A nanobody against a bacterial thioesterase-like protein

The surface that concerns us lay across several strands of a bacterial thioesterase-like protein, the loops beside them and a stretch of helix. It mixed nonpolar side chains with charged ones, and a 118-residue nanobody covered it with all three CDR loops. Every structure and outcome here came from computation, and none from experiment.

The target sequence: MSLAPYECQVLAAWLDYNGHMNVASYLKVFDVATDHVFAQLGIGPEYVEEAKSSLFAVEQHLVYDRELREGDKVAVRASMLEVTDKKLHIIMTMHNLDGAYQAASCEHLFIHVDMVTRRAVSWGSDVQTRLRSYVEPLVDNALKSRINRAIQVQR

The starting nanobody: EVQLQASGGGLVQPGGSLRLSCAASGITFDYYFMSWYRQAPGKQREVVATILDTGSTSYQDSVEGRFTISRDMAKNTVYLQMNSLKPEDTAVYFCNAKHLYSPEDDYWGQGTQVTVSS

Predicted starting complex, target first:
């Protein structure tokens, strides 16, 4: 299974005094992209309501490669790196389609939490099977080189 | 070895159409921007249209609505359909493949001339 990218345009309100997208807005865009990913995985708001479980970000590693300017058309791709019984390891990359370059990346570690007990909880077996169907069978070597080795599912 | 072979240029009257083709070998479209650039005499090379490996597209404002970038995965080929051509579209057109994650992996085809003239 593949994940559709999140698309947006850079807004004037997202710029710093240099006319470039400010660092907080990169993270905001990655956060919106996360909602887009979770909806596709079937673990968004409806899942939270029905399963009484949600995903919490545990670690994020953000790398800024190039600036973005007002009006740039942006696509954020997501790659599922690993699914464990309780965690998701995802890397997202932000691309300027107008300039044909990578602007940033954000590596995420999410943990599945029971909202009643506030503890880490395993996926249901059907959910875990569905999530594993999105794991990239072969991760591009250049993308692998961006993965921060300090972020691991086994910690 | 990566090769991009662009074709389909020519002389056309204003309002006419052309379809450019870029056959790729040595890569697949996975993890690449595929783009068409153009360079008019005395001008800098500029991006005209881009397609991401996932299918997302973007266009320069001056061509949006007239040009369409597309691809055929089976033929490993990218196209630029150019409709409602104007004299301002006269340029050498270049196909480009740029890796999403390794900016040094940046491959160019030979240019193909497009001339729009009465």

Numbering is sequential along each chain, with no antibody scheme. Each round made changes to the incumbent, the best design up to that point, and was judged against it.

Round one tried D53P+H99N. The binder's D53, in CDR2, had formed a salt bridge with target R77, and its H99, in CDR3, a hydrogen bond with target D140. It seemed that the pair left predicted affinity far lower. The variant could not be placed reliably on the target. Proline removes the negative charge and restricts the backbone, a plausible cause, though the asparagine may have contributed.

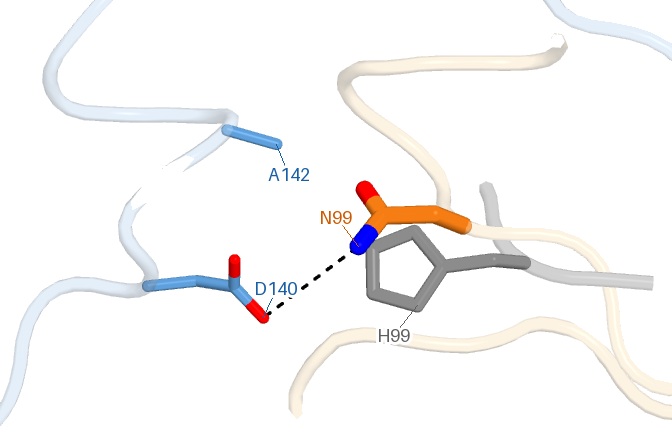
H99N near target D140 and A142, with the old side chain gray, the new one orange and target residues blue, as in all the close-ups. Each close-up shows one of several predicted models, with close polar atoms joined by dashes; only those that persist from model to model count as bonds in the text.

Round two was S56G+L100R. In CDR2, S56 had hydrogen-bonded to target E7 and rested against target L97; in CDR3, L100 had leaned on target H95. The computed binding outlook was strongly negative, and no dependable arrangement emerged. Glycine has no hydroxyl to offer, and arginine put a charge where a nonpolar contact had been, so either could have hurt.

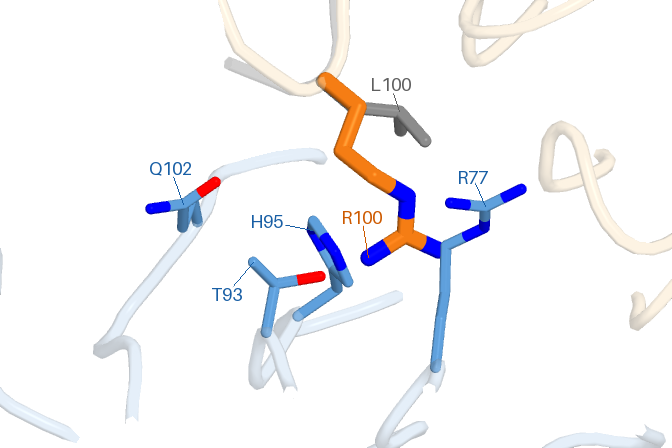
L100R, overlaid on the earlier design's pose, with target R77, T93, H95 and Q102.

Round three brought T54D+Y101R. The binder's T54, in CDR2, had touched target P5. Its Y101, in CDR3, had hydrogen-bonded to target R77 and lain against T93, H95, D140, A142 and L143. The changes were expected to weaken binding greatly. The resulting complex was too uncertain to read, but both brought charge toward nonpolar surface, where shedding water was probably costly.

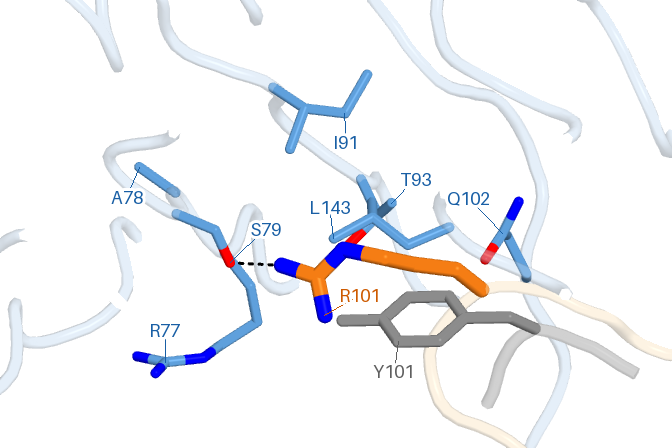
Y101R among target R77, I91, T93 and L143.

In round four we come to Y31F+T54D. The binder's Y31, in CDR1, had lain against target R77 and D140 and hydrogen-bonded to E136, while its T54 met target P5. The prediction flagged affinity as sharply down, leaving no trustworthy contacts. Phenylalanine lacks tyrosine's hydrogen-bonding hydroxyl, but the aspartate, shared with the previous round, was an equally reasonable suspect.

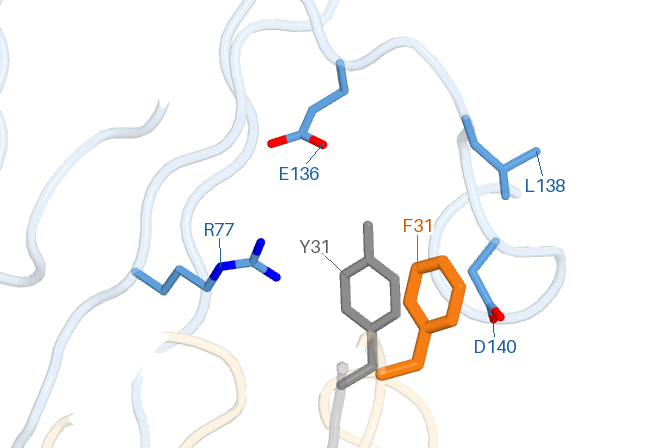
Y31F beside target R77, E136 and D140.

Round five changed two CDR3 neighbours, L100V+Y101R. The leucine had contacted target H95, and the tyrosine had stretched from target R77 to L143. By prediction, the variant bound far less tightly than the incumbent, and its position was unresolved. Arginine at 101 had now accompanied two steep losses, which suggested a poor match for that site, though it was never tried alone.

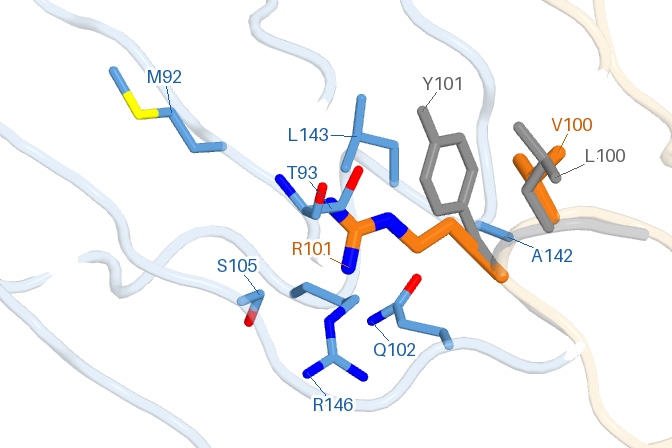
L100V+Y101R, overlaid on the earlier design's pose, with target T93, A142, L143 and R146.

Round six tested L52F+Y101L. The binder's L52, in CDR2, had sat against target L97, and its Y101 had spanned the target's strands and helix. Modelled affinity appeared to end up much lower, with no convincing fit. A ring at 52 might have crowded the interface, or leucine at 101 might have lacked the tyrosine's reach.

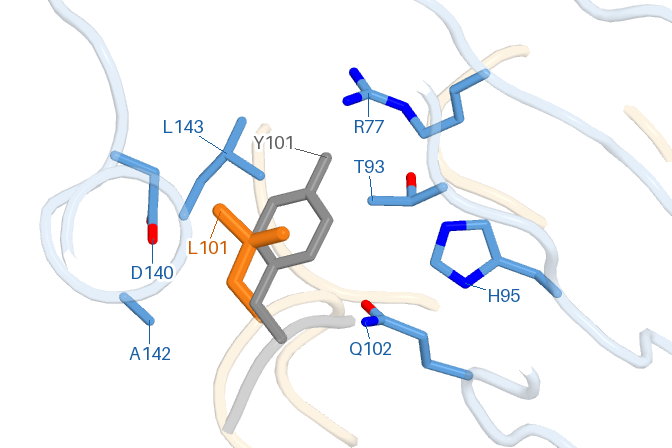
Y101L, overlaid on the earlier design's pose, with target T93, H95, A142 and L143.

Round seven was H99G+Y101V. The histidine had hydrogen-bonded to target D140, which the tyrosine also touched as part of its broad footprint. This pair was expected to weaken binding severely. No clear binding geometry was found; shrinking both side chains probably removed much of CDR3's contact surface, and glycine may have loosened the loop.

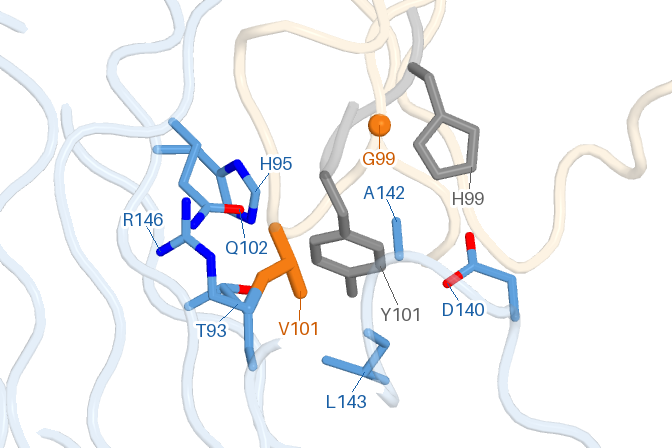
H99G+Y101V near target T93, H95, D140 and L143.

Round eight combined Y31F+L52F, at the binder positions that had hydrogen-bonded to target E136 and touched target L97, respectively. The calculation marked affinity as far down and could not settle where the nanobody sat. Each change had already appeared in a losing pair, so the missing hydroxyl and the added bulk both remained candidates.

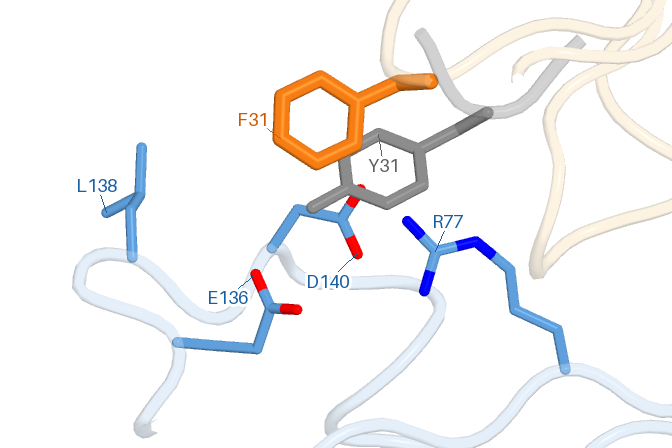
Y31F with target R77, E136, L138 and D140.

Round nine tried T50V+L100A. The binder's T50, in CDR2, had only grazed target L97 and A100, while its L100 rested on target H95. The variant was predicted to hold the target much less tightly than the incumbent. Its contacts could not be trusted, but alanine may have been too short to reach the histidine, and valine removed a potentially useful hydroxyl.

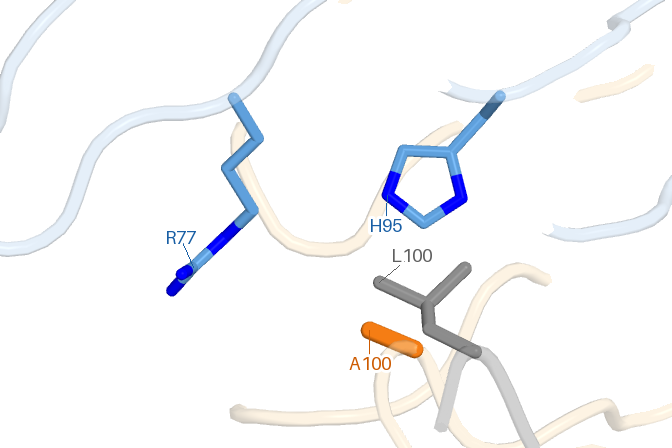
L100A beside target R77 and H95.

Round ten was T54V+Y101F. The threonine had touched target P5; the tyrosine had hydrogen-bonded to target R77 and contacted T93, H95, D140, A142 and L143. It seemed that these changes left predicted affinity higher, and both were carried into a new incumbent.

The binder's V54 now touched target R77 as well as P5. Its F101 kept target T93, A142 and L143 without the hydrogen bond, and its T50 gained a hydrogen bond to the backbone of target L97. Both changes preserved shape while removing a hydroxyl, so a better nonpolar fit was a likely reason, though neither could claim the credit alone.

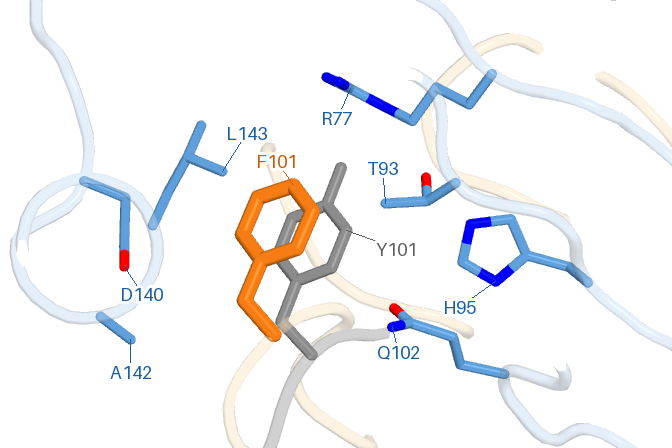
Y101F among target R77, T93, A142 and L143.

Round eleven made S56T+F101I. The serine had hydrogen-bonded to target E7 and touched L97, and the phenylalanine had covered target T93, A142 and L143. The predicted outlook for binding was strongly negative.

The binder's T56 kept the bond to target E7 but left L97, and its I101 traded target T93 for Q102. Elsewhere, binder V54 lost target R77, and binder T57 and S58 lost hydrogen bonds to target K73 and L97, respectively. Both new side chains branch next to the backbone, and one or both may have shifted the seating of CDR2.

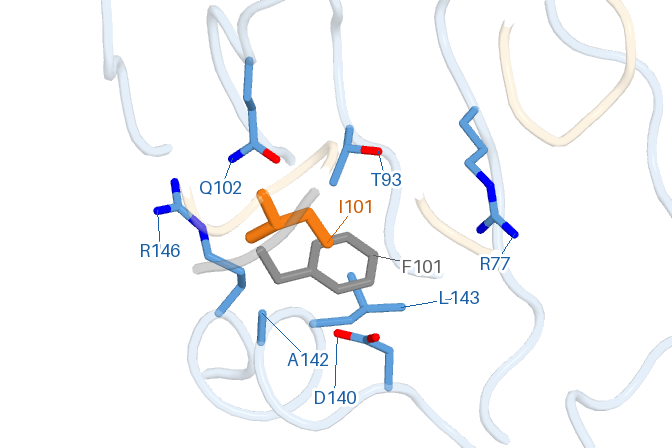
F101I with target T93, Q102, A142 and L143.

Round twelve brought F101M+S102V, both in CDR3. The ring had lain on target T93, A142 and L143, while the serine just brushed A142. The pair was expected to leave binding about as it was, so the incumbent stayed.

The binder's M101 contacted target Q102, A142 and L143, and its V102 remained peripheral. Binder Y31 picked up target L143, while binder T50 lost its hydrogen bond. Flexible methionine could apparently stand in for the ring. Isoleucine had reached the same target residues, so those contacts alone did not explain the difference between the rounds.

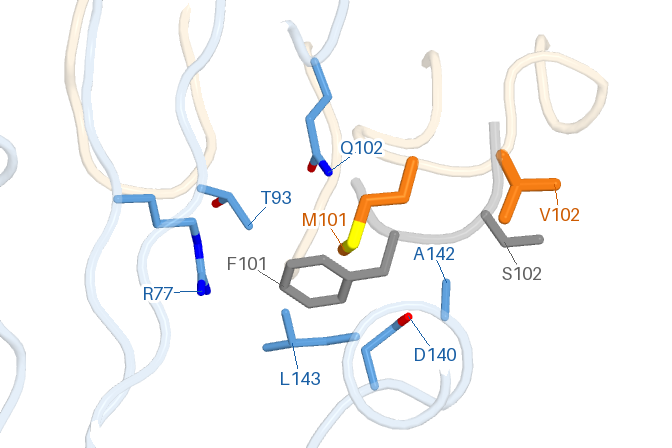
F101M+S102V near target T93, Q102, A142 and L143.

Round thirteen tested S35N+L100V. The binder's S35, in CDR1, had scarcely reached target A100, and its L100 had leaned on target H95. The prediction flagged affinity as up, and both changes joined the incumbent.

The binder's N35 now sat against target A100, and its V100 touched both target R77 and H95. Its framework residue V47 gained target G99 and A100, although its F33 lost target H95. A longer side chain at 35 and a shorter one at 100 may together have let the nanobody settle toward the target's loop. This also suggested that arginine had been the main trouble in round five.

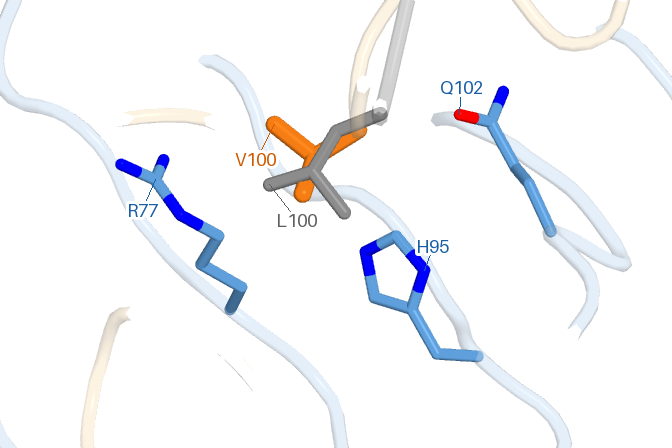
L100V beside target R77, H95 and Q102.

Round fourteen was L52R+P103T. In the new incumbent, L52 rested on target H95, and P103, in CDR3, made only glancing contact with target Q102. The variant was predicted to bind far less tightly, and no reliable complex emerged. Arginine, like phenylalanine earlier, may have been too large for position 52, though losing proline could also have relaxed CDR3.

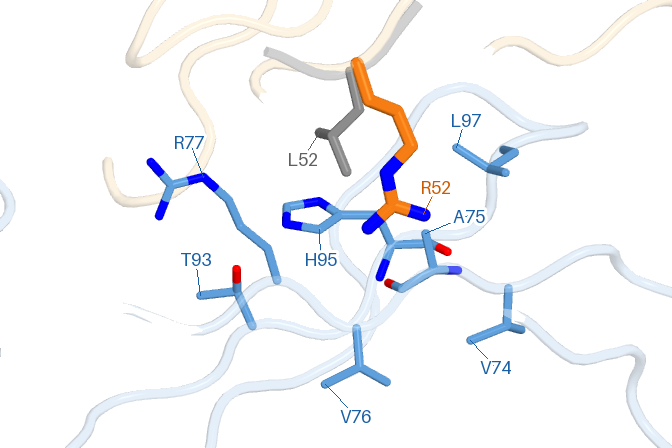
L52R, overlaid on the earlier design's pose, with target A75, R77, H95 and L97.

Round fifteen tried S58A+K98R. The binder's S58, in CDR2, had touched target L97 and hydrogen-bonded to its backbone; binder K98, in CDR3, had lain against target A100. Computed affinity appeared to fall a long way, and the nanobody's placement was uncertain. These look like mild substitutions, but alanine removed a hydroxyl, and arginine's broader tip may have fitted poorly.

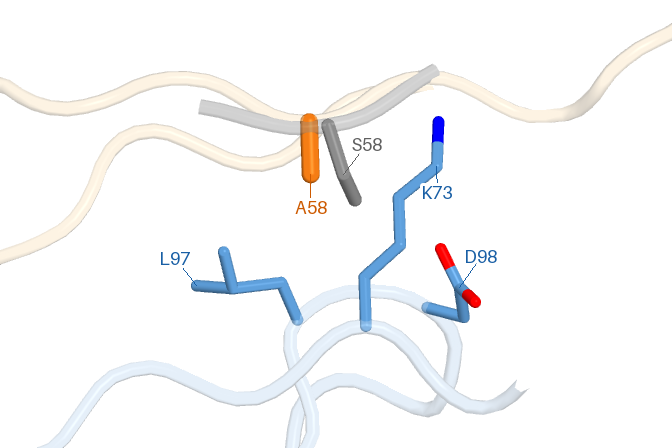
S58A, overlaid on the earlier design's pose, with target K73, L97 and D98.

Round sixteen made F33T+D53E. The binder's F33, in CDR1, had covered target L97, A100 and Y101, and its D53 had formed the salt bridge with target R77. The changes were expected to weaken binding greatly, and no credible fit was found. Threonine probably could not replace the ring's surface, and glutamate, though still negative, may have carried its charge too far.

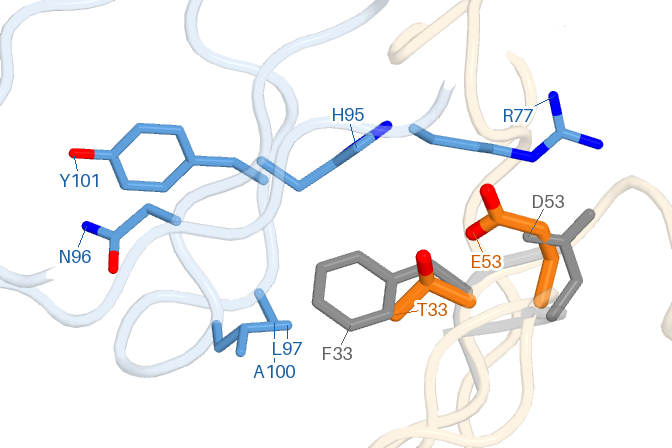
F33T+D53E, overlaid on the earlier design's pose, with target R77, L97, A100 and Y101.

Round seventeen brought Y31R+V100I. The tyrosine had lain against target R77 and D140 and hydrogen-bonded to E136; the valine had touched target R77 and H95. The calculation marked affinity as down.

Yet the binder's R31 made salt bridges with target E136 and D140 and a hydrogen bond to the backbone of L138. Its I100 kept the valine's partners, and its F33 and L52 regained target H95 and L97, respectively. These contacts did not readily explain the loss. Perhaps salt bridges competing with water were worth less than a ring against target R77.

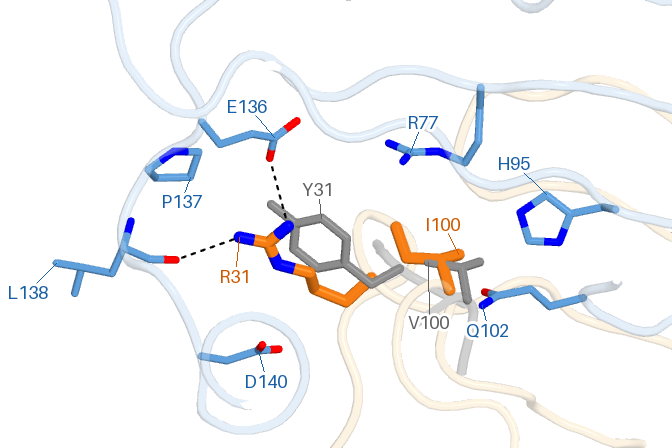
Y31R+V100I with target R77, H95, E136, L138 and D140.

Round eighteen was K98I+P103Y. The lysine had rested on target A100, and the proline had just skimmed target Q102. The modelled binding outlook was strongly negative, with no dependable structure to inspect. A branched residue at 98 or a bulky ring at 103 might have reshaped CDR3.

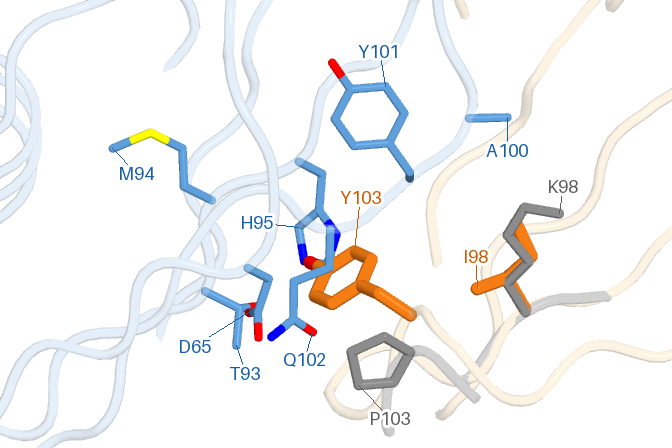
K98I+P103Y, overlaid on the earlier design's pose, with target H95, A100, Y101 and Q102.

The best design overall was therefore the one from round thirteen, carrying S35N+T54V+L100V+Y101F. It was predicted to bind far better than the start, with moderate confidence in the modelled interface.

Its sequence: EVQLQASGGGLVQPGGSLRLSCAASGITFDYYFMNWYRQAPGKQREVVATILDVGSTSYQDSVEGRFTISRDMAKNTVYLQMNSLKPEDTAVYFCNAKHVFSPEDDYWGQGTQVTVSS

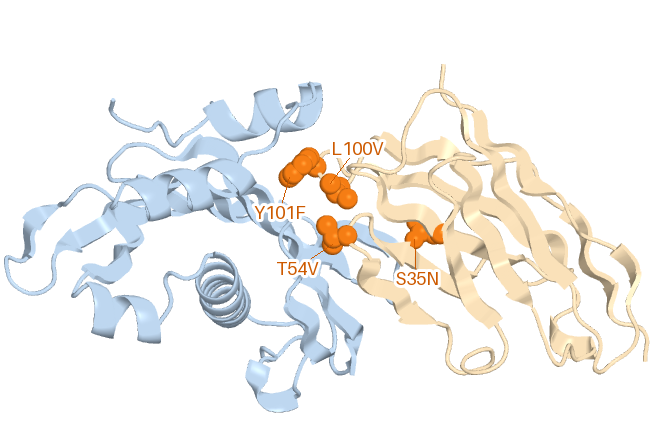
The whole final complex, with the target pale blue, the binder pale orange and the side chains that differ from the start as orange spheres.

So what did this target want? Since the changes came in pairs, preferences at single positions remain inferences. The predictions favored a sizeable nonpolar side chain at binder position 101, where phenylalanine finally lay against target I91, T93, A142, L143 and R146; methionine appeared tolerable too. They favored compact valines at binder 54 and 100, both beside target R77, and asparagine at binder 35 against target A100.

They also favored keeping the binder's aromatic Y31 against target R77 and E136, its F33 over target L97, A100 and Y101, and its L52 by target H95. The polar links to preserve ran from binder D53 to target R77, binder H99 to target D140, binder S56 to target E7, and binder T50 and S58 to the backbone of target L97.

The predictions disfavored pairs that put arginine, leucine, isoleucine or valine at binder 101, charge at 31, 54 or 100, or extra bulk at 52, as well as those that replaced binder K98 or P103. What they favored was a modest adjustment of fit, with the rings and the salt bridge to target R77 left in place.